# Changing a nanobody against a phage pentapeptide repeat protein

The target is a pentapeptide repeat protein, or possibly one domain of it, from an uncultured Caudovirales phage.

Target sequence: MIINGLEIRPRADLTGADLTGADLTGADLFGADLTGANLTRADLTGADLRGADLFGADLTRANLTRANLTRANLTRANLTGARASATTQWPTDLLAALGVVIR

Starting nanobody, numbered sequentially along the chain: QVQLVESGGGLVQAGGSLTLSCVASGRTFSIDAMGWFRQAPGKEREFVAAIDLSDGSTNYADSVKGRFTISRDDAKNTVYLQMNSLKPEETAVYYCAAISVLRGSDDFILSLYWGQGTQVTVSS

Backbone model:
Amino acid sequence: MIINGLEIRPRADLTGADLTGADLTGADLFGADLTGANLTRADLTGADLRGADLFGADLTRANLTRANLTRANLTRANLTGARASATTQWPTDLLAALGVVIR
Amino acid sequence: QVQLVESGGGLVQAGGSLTLSCVASGRTFSIDAMGWFRQAPGKEREFVAAIDLSDGSTNYADSVKGRFTISRDDAKNTVYLQMNSLKPEETAVYYCAAISVLRGSDDFILSLYWGQGTQVTVSS
């Protein structure tokens, strides 16, 4: 999968990448480096983000429905207005915090 | 949107105490919960504590139960983490986070906000 000349694959180096509005539905981003990436309005429906580094990434209004974020690093990520579902899989520590409001 | 500013980190001897503060500003009426995470060098980030701002319900990591207390001051839009009996292995950057959730029937809209982090160093 190639988006804006970027190779979308496991362990890809996507540091600072501009993926605004990208169709990443079902993308395989296992262990990818997405540090500081712009994923504003990206469609990540069903994407595999296990172990991805999303530190400081902008996920504003991204669609995370059915995405697998297990072991992803979401520290400092902007998740303002992101869409999720009951089947979205979160890192364990974030799920512990989310469980306070999503009971 | 929402901005979070942590303070209160520093150097403390093992067995000592610190109080961390996190001040929220901006559109704070939409925040449903606030909490604390920490990350030591070379380790994965871990959950520490969270509080529901509507009903005061709390959750703590097992490793801190009985020693740490999360509390709030709604008039100041501030959440505190009282850390007692600190251990050297609790040396880390501590991050404040805030959560806003708007639930639909099959989905929800999540907003997650982070502070810049504050260093806590526990000397042995």
């Amino acid at each position: 999968m190639i988006i804006n000349g970027l190779e979308i694959r496991p362990r890809a180096d996507l540091t600072g990448a501009d993926l605004t509005g990208a169709d990443l539905t079902g993308a395989d981003l296992f262990g990818a480096d997405l540090t500081g990436a712009n994923l504003t309005r990206a469609d990540l429906t069903g994407a595999d983000l296990r172990g991805a580094d999303l530190f400081g990434a902008d996920l504003t209004r991204a669609n995370l429905t059915r995405a697998n974020l297990t072991r992803a690093n979401l520290t400092r990520a902007n998740l303002t207005g992101a869409r999720a579902s009951a089947t979205t899989q979160w890192p364990t520590d974030l799920l512990a915090a989310l469980g306070v409001v999503i009971r | 949107q929402v901005q979070l500013v942590e303070s209160g980190g520093g150097l403390v001897q093992a067995g000592g105490s610190l109080t961390l503060s996190c001040v929220a500003s901006g559109r704070t009426f939409s925040i449903d919960a606030m909490g604390w995470f920490r990350q030591a060098p070379g380790k994965e980030r871990e959950f520490v504590a969270a509080i529901d701002l509507s009903d005061g319900s709390t959750n703590y990591a097992d490793s801190v139960k009985g020693r740490f207390t999360i509390s709030r001051d709604d008039a100041k839009n501030t959440v505190y983490l009282q850390m007692n009996s600190l251990k050297p292995e609790e040396t880390a950057v501590y991050y404040c986070a805030a959560i806003s959730v708007l639930r639909g029937s099959d989905d929800f809209i999540l907003s997650l906000y982070w502070g810049q982090g504050t260093q806590v160093t526990v000397s042995s």

All structures and effects on binding here are computed estimates, and none has been measured.

## Step 1. Positions 109 and 112

Changing the binder's Ile109 to Leu and Leu112 to Phe increases its predicted affinity. Both lie in CDR3. Leu112 touches target Leu79 and Leu94, and the larger Phe also reaches Leu98, plausibly filling this hydrophobic patch better. Leu109 keeps target Arg83 but loses Gly81. Both changes enter the parent sequence, on which the next variant is built.

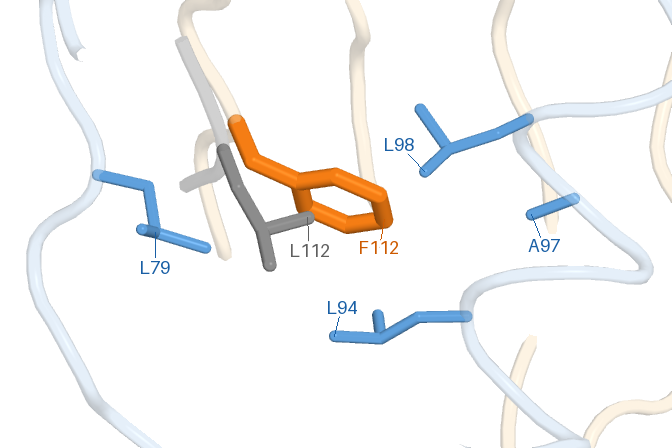
Leu112 to Phe beside target Leu79, Leu94, Ala97 and Leu98, with the old side chain gray, the new one orange and the target blue. Only one of the repeated predictions is pictured each time, with dashes for its possible hydrogen bonds; only those that persist from model to model count as bonds in the text.

## Step 2. Positions 109 and 110

With Leu109 to Tyr and Leu110 to Phe, predicted engagement of the target wanes. Tyr109 still meets target Arg83. Phe110 preserves backbone hydrogen bonds to target Gly81 and Ala82 and adds contact with Ala84 and Ile102, but binder Phe108 loses its packing against Ala84 and Ser85. The new ring may crowd its neighbor. Neither change is kept.

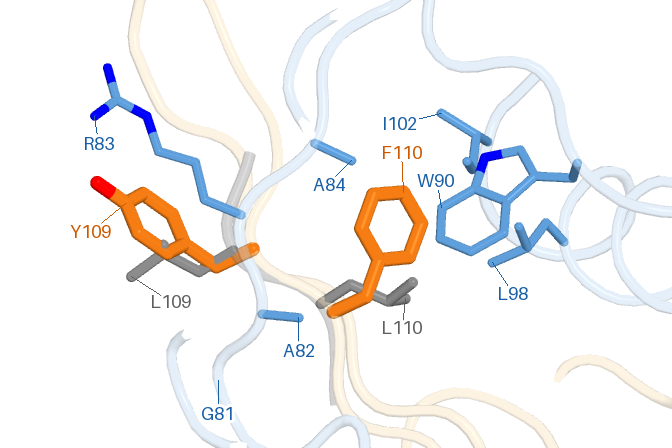
Leu109 to Tyr and Leu110 to Phe near target Arg83, Ala84, Trp90 and Ile102.

## Step 3. Positions 106 and 111

Predicted affinity following Asp106 to Phe and Ser111 to Gly turns out far lower, and the binder cannot be placed confidently. In the parent sequence, Asp106 only grazes target Ser85, while Ser111 rests against Thr80 and hydrogen-bonds to the Gly81 backbone. Glycine removes the hydroxyl and may loosen CDR3. The pair is dropped.

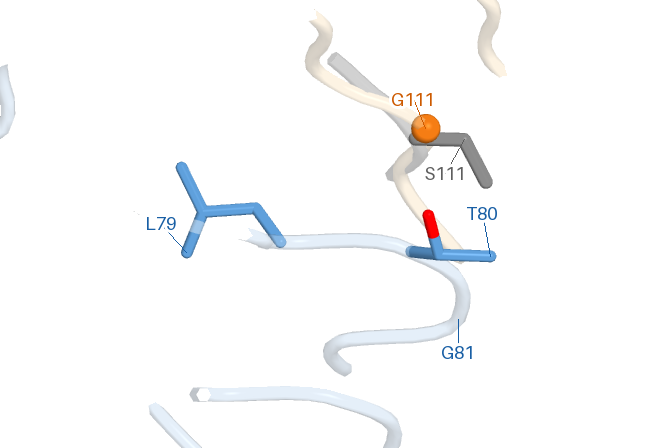
Ser111 to Gly near target Leu79, Thr80 and Gly81.

## Step 4. Positions 109 and 112

With Leu109 to Ile and Phe112 to Ala, the binder is predicted to hold the target far less firmly, with no reliable binding position. Ile109 was compatible with the starting complex, so suspicion falls on Ala112, whose methyl group is probably too small to cover target Leu79, Leu94 and Leu98. The parent sequence stands.

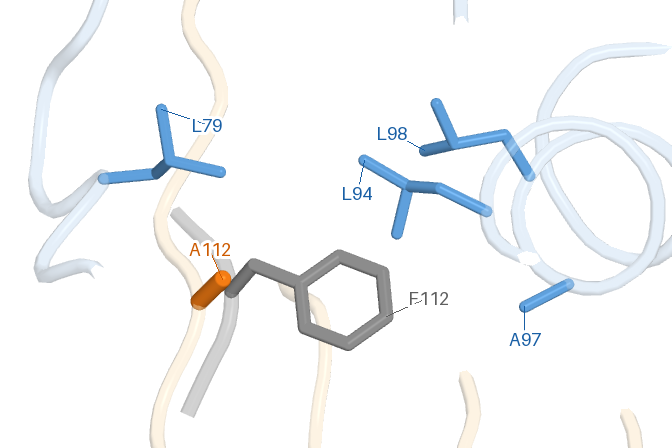
Phe112 to Ala facing target Leu79, Leu94, Ala97 and Leu98.

## Step 5. Positions 57 and 111

Next come Ser57 to Thr and Ser111 to Glu, and this binder is predicted to bind more weakly than the parent sequence. In CDR2, Thr57 retains the hydrogen bond to target Arg103 and adds packing there. Glu111 still touches target Thr80 but loses the bond to Gly81, a likely cost, since a carboxylate cannot donate a hydrogen bond as serine can. Both are discarded.

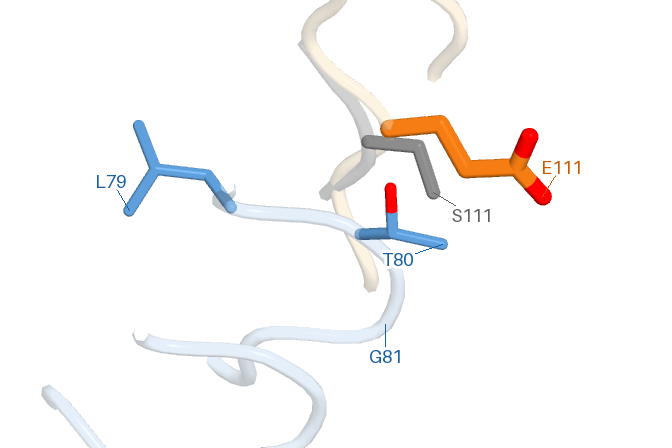
Ser111 to Glu beside target Leu79, Thr80 and Gly81.

## Step 6. Positions 108 and 111

Changing Phe108 to Leu and Ser111 to Ile sharply decreases predicted affinity and leaves the complex uncertain. Phe108 ordinarily pairs its backbone with target Ala84 and lies against Ala84, Ser85 and Ile102. Leu offers less surface, and Ile111 has no hydroxyl for target Gly81. Either could explain the loss, and neither stays.

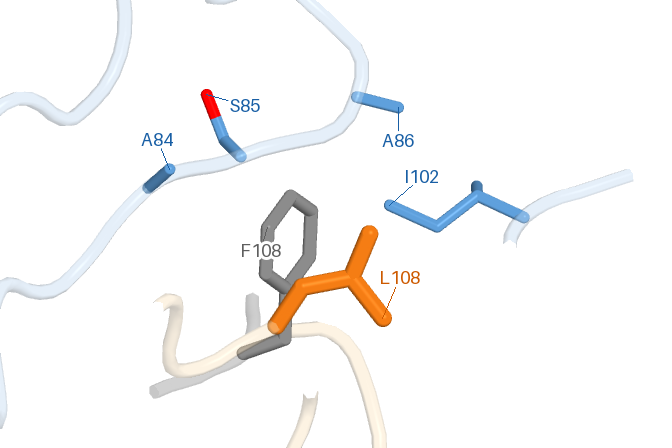
Phe108 to Leu near target Ala84, Ser85, Ala86 and Ile102.

## Step 7. Positions 55 and 109

Modelled engagement by the variant carrying Asp55 to Gly and Leu109 to Ile intensifies. Gly55, in CDR2, gives up a salt bridge with target Arg103, while Ile109 regains target Gly81 alongside Arg83. Isoleucine's branched shape may suit this strand well enough to outweigh the lost charge pair. This becomes the parent sequence.

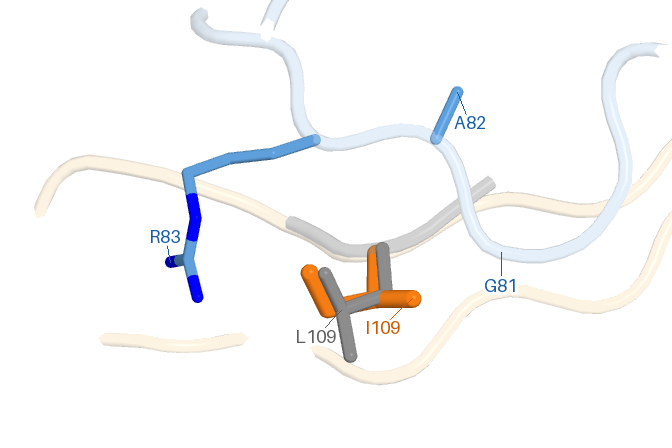
Leu109 to Ile against target Gly81, Ala82 and Arg83.

## Step 8. Positions 32 and 112

Computed affinity following Asp32 to Ala and Phe112 to Asp turns out much lower, and no dependable complex emerges. Asp32, in CDR1, only brushes target Val101. The likelier cause is Asp112, which would put a charge among the target's leucines, where shedding its water is costly. Both changes are dropped.

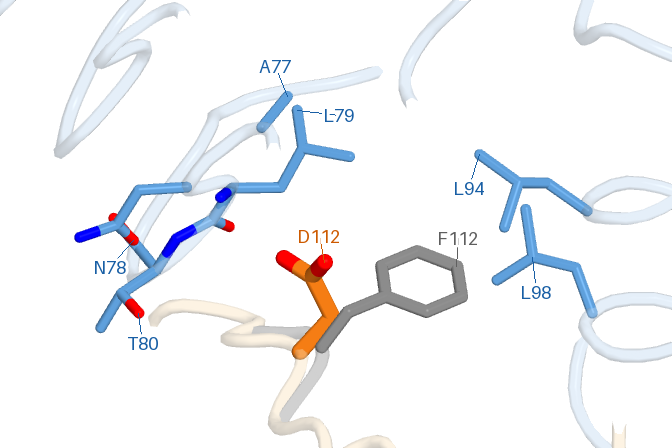
Phe112 to Asp, laid onto the earlier design's pose, near target Leu79, Leu94 and Leu98.

## Step 9. Positions 57 and 110

With Ser57 to Asp and Leu110 to Glu, the binder is expected to hold the target much less firmly, and its placement becomes unclear. Ser57 only skims target Val100 in this parent sequence, whereas Leu110 sits against target Trp90. A carboxylate probably suits that nonpolar site poorly. The parent sequence is retained.

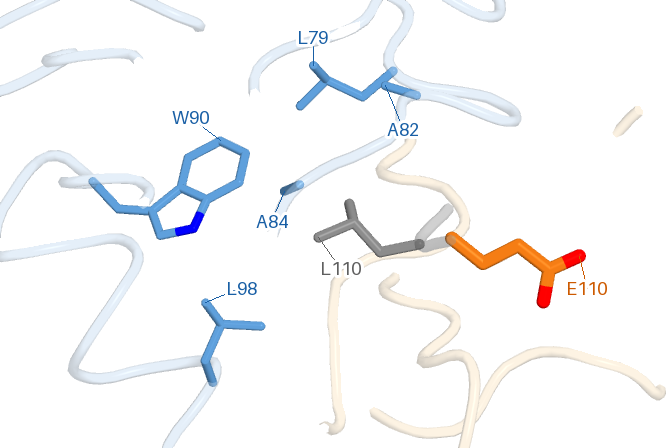
Leu110 to Glu near target Ala82, Ala84, Trp90 and Leu98.

## Step 10. Positions 55 and 58

The variant with Gly55 to Asp and Thr58 to Trp is predicted to bind more strongly than the parent sequence. Asp55 restores the salt bridge to target Arg103, now with Ile109 in place, which may account for the gain. Trp58, also in CDR2, hardly reaches target Val100, just like Thr, so the contacts show no clear role for it. Both are carried forward.

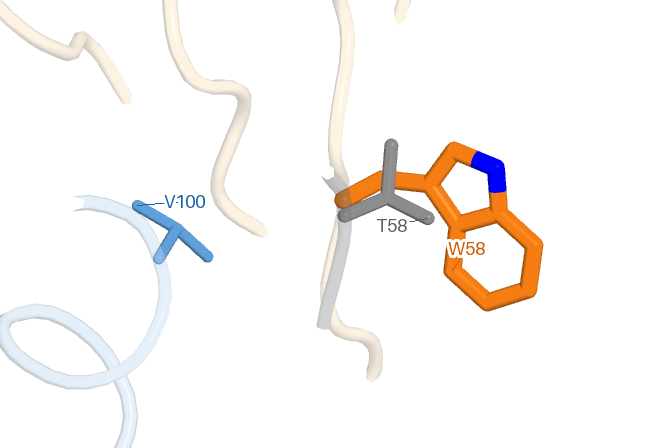
Thr58 to Trp near target Val100.

## Step 11. Positions 33 and 109

Changing Ala33 to Leu and Ile109 to Tyr greatly decreases predicted affinity. Leu33, in CDR1, gains contact with target Ala97, Val100 and Val101, and Tyr109 keeps Gly81 and Arg83. However, binder Ile99 loses target Ala97, and binder Val101 loses target Val101. Leu33 may displace these neighbors, though Tyr109 also featured in the predicted loss at step 2. Neither is kept.

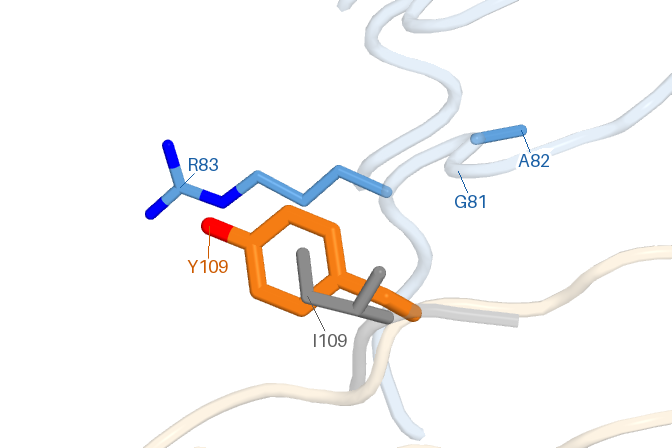
Ile109 to Tyr beside target Gly81, Ala82 and Arg83.

## Step 12. Positions 108 and 111

With Phe108 to Asp and Ser111 to Ala, predicted engagement wanes steeply, and the model finds no trustworthy arrangement. Asp108 would offer a charge to target Ala84 and Ile102 in place of a ring, while Ala111 lacks the hydroxyl for Gly81. Their effects cannot be separated, and both are set aside.

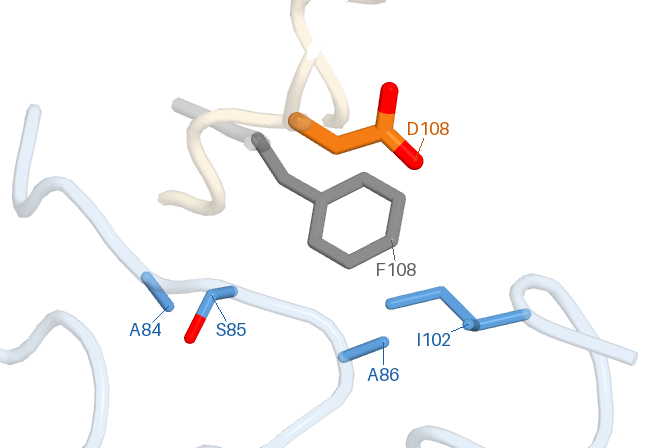
Phe108 to Asp, laid onto the earlier design's pose, near target Ala84, Ser85 and Ile102.

## Step 13. Positions 51 and 108

Modelled affinity following Ile51 to Leu and Phe108 to Leu turns out far lower. Position 51, in CDR2, scarcely touches target Val100 either way. Leu108 keeps the backbone bond to target Ala84 and contact with Ile102, but no longer covers Ala84 and Ser85. With Ser111 intact this time, the case for the ring grows stronger. The parent sequence stays.

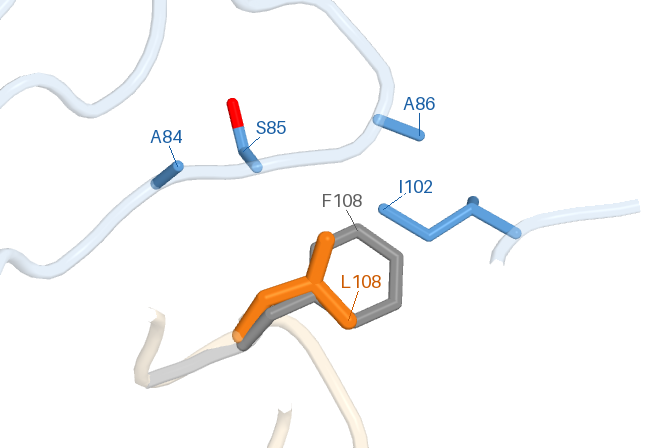
Phe108 to Leu facing target Ala84, Ser85, Ala86 and Ile102.

## Step 14. Positions 55 and 59

With Asp55 to Ser and Asn59 to Gln, the binder is predicted to hold the target less firmly. Ser55 forfeits the salt bridge to target Arg103, and binder Ser57 loses its hydrogen bond there too. Gln59, in CDR2, misses the bond Asn made to the target's Ala96 backbone, perhaps because it is too long. Both changes are discarded.

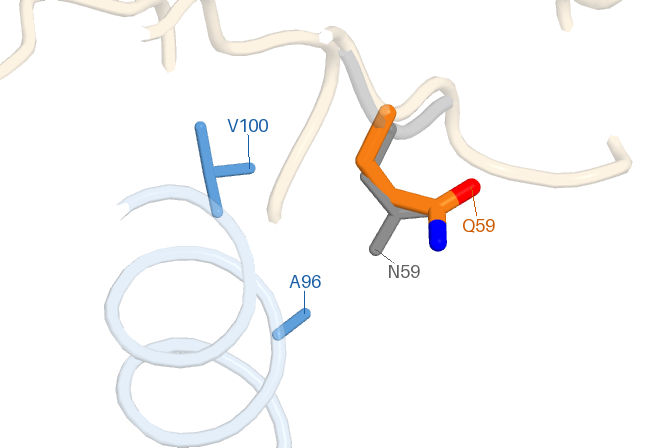
Asn59 to Gln near target Ala96 and Val100.

## Step 15. Positions 108 and 113

Next are Phe108 to Gln and Tyr113 to His, giving a binder expected to bind far more weakly than the parent sequence. Position 113 remains marginal to target Thr80. Gln108 keeps the backbone bond to target Ala84 but loses all of the ring's packing, suggesting that backbone pairing alone is insufficient. Neither change is adopted.

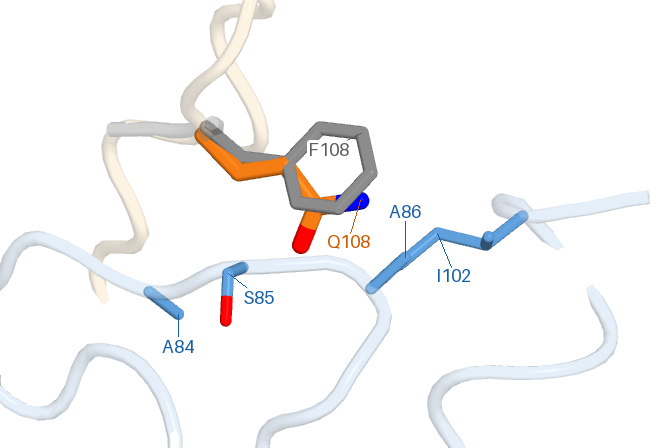
Phe108 to Gln near target Ala84, Ser85, Ala86 and Ile102.

## Step 16. Positions 103 and 106

Changing the binder's Arg103 to Gln and Asp106 to Asn leaves predicted affinity about the same. Gln103 loses a hydrogen bond to the target's Val101 backbone, and position 106 still only grazes target Ser85. This part of CDR3 seems to tolerate polar replacements. The parent sequence is kept.

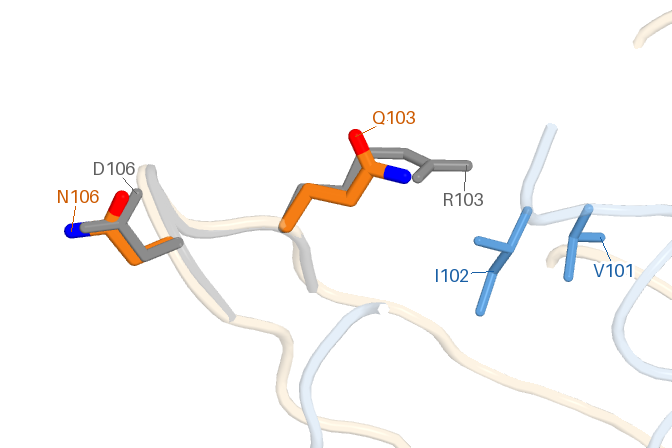
Binder Arg103 to Gln and Asp106 to Asn near target Val101 and Ile102.

## What the predictions favor

The best design comes from step 10. It has a confidently modelled interface and is predicted to bind far better than the start. Since positions 55 and 109 have reverted, it differs only by Thr58 to Trp and Leu112 to Phe, neither tested alone.

Final sequence: QVQLVESGGGLVQAGGSLTLSCVASGRTFSIDAMGWFRQAPGKEREFVAAIDLSDGSWNYADSVKGRFTISRDDAKNTVYLQMNSLKPEETAVYYCAAISVLRGSDDFILSFYWGQGTQVTVSS

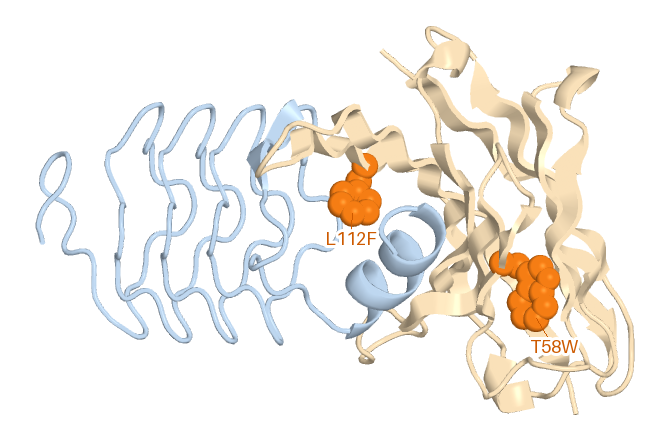
The final complex, with the target pale blue, the binder pale orange and side chains that differ from the start as orange spheres.

The predictions favor a CDR3 that pairs its backbone with the target's Gly81 to Ala84 strand and covers the nonpolar surface alongside. That means Phe108 against target Ala84 and Ile102, Ile109 over Gly81 and Arg83, Leu110 against Trp90, and Phe112 among Leu79, Leu94 and Leu98. The binder's framework Phe37 and Phe47, never varied, cover the target helix around Ala97.

The favored polar residues are Ser111 and Asn59, for the target backbone at Gly81 and Ala96, and probably Asp55, for target Arg103. Binder Arg45 and Asp107, also unvaried, form salt bridges with target Asp93 and Arg83.

Because changes came in pairs, individual blame remains an inference. Still, the predictions argue against losing the ring at binder position 108, replacing Ser111, shrinking 112 to Ala, placing acids at 108, 110 or 112, and adding bulk at 33, 109 or 110.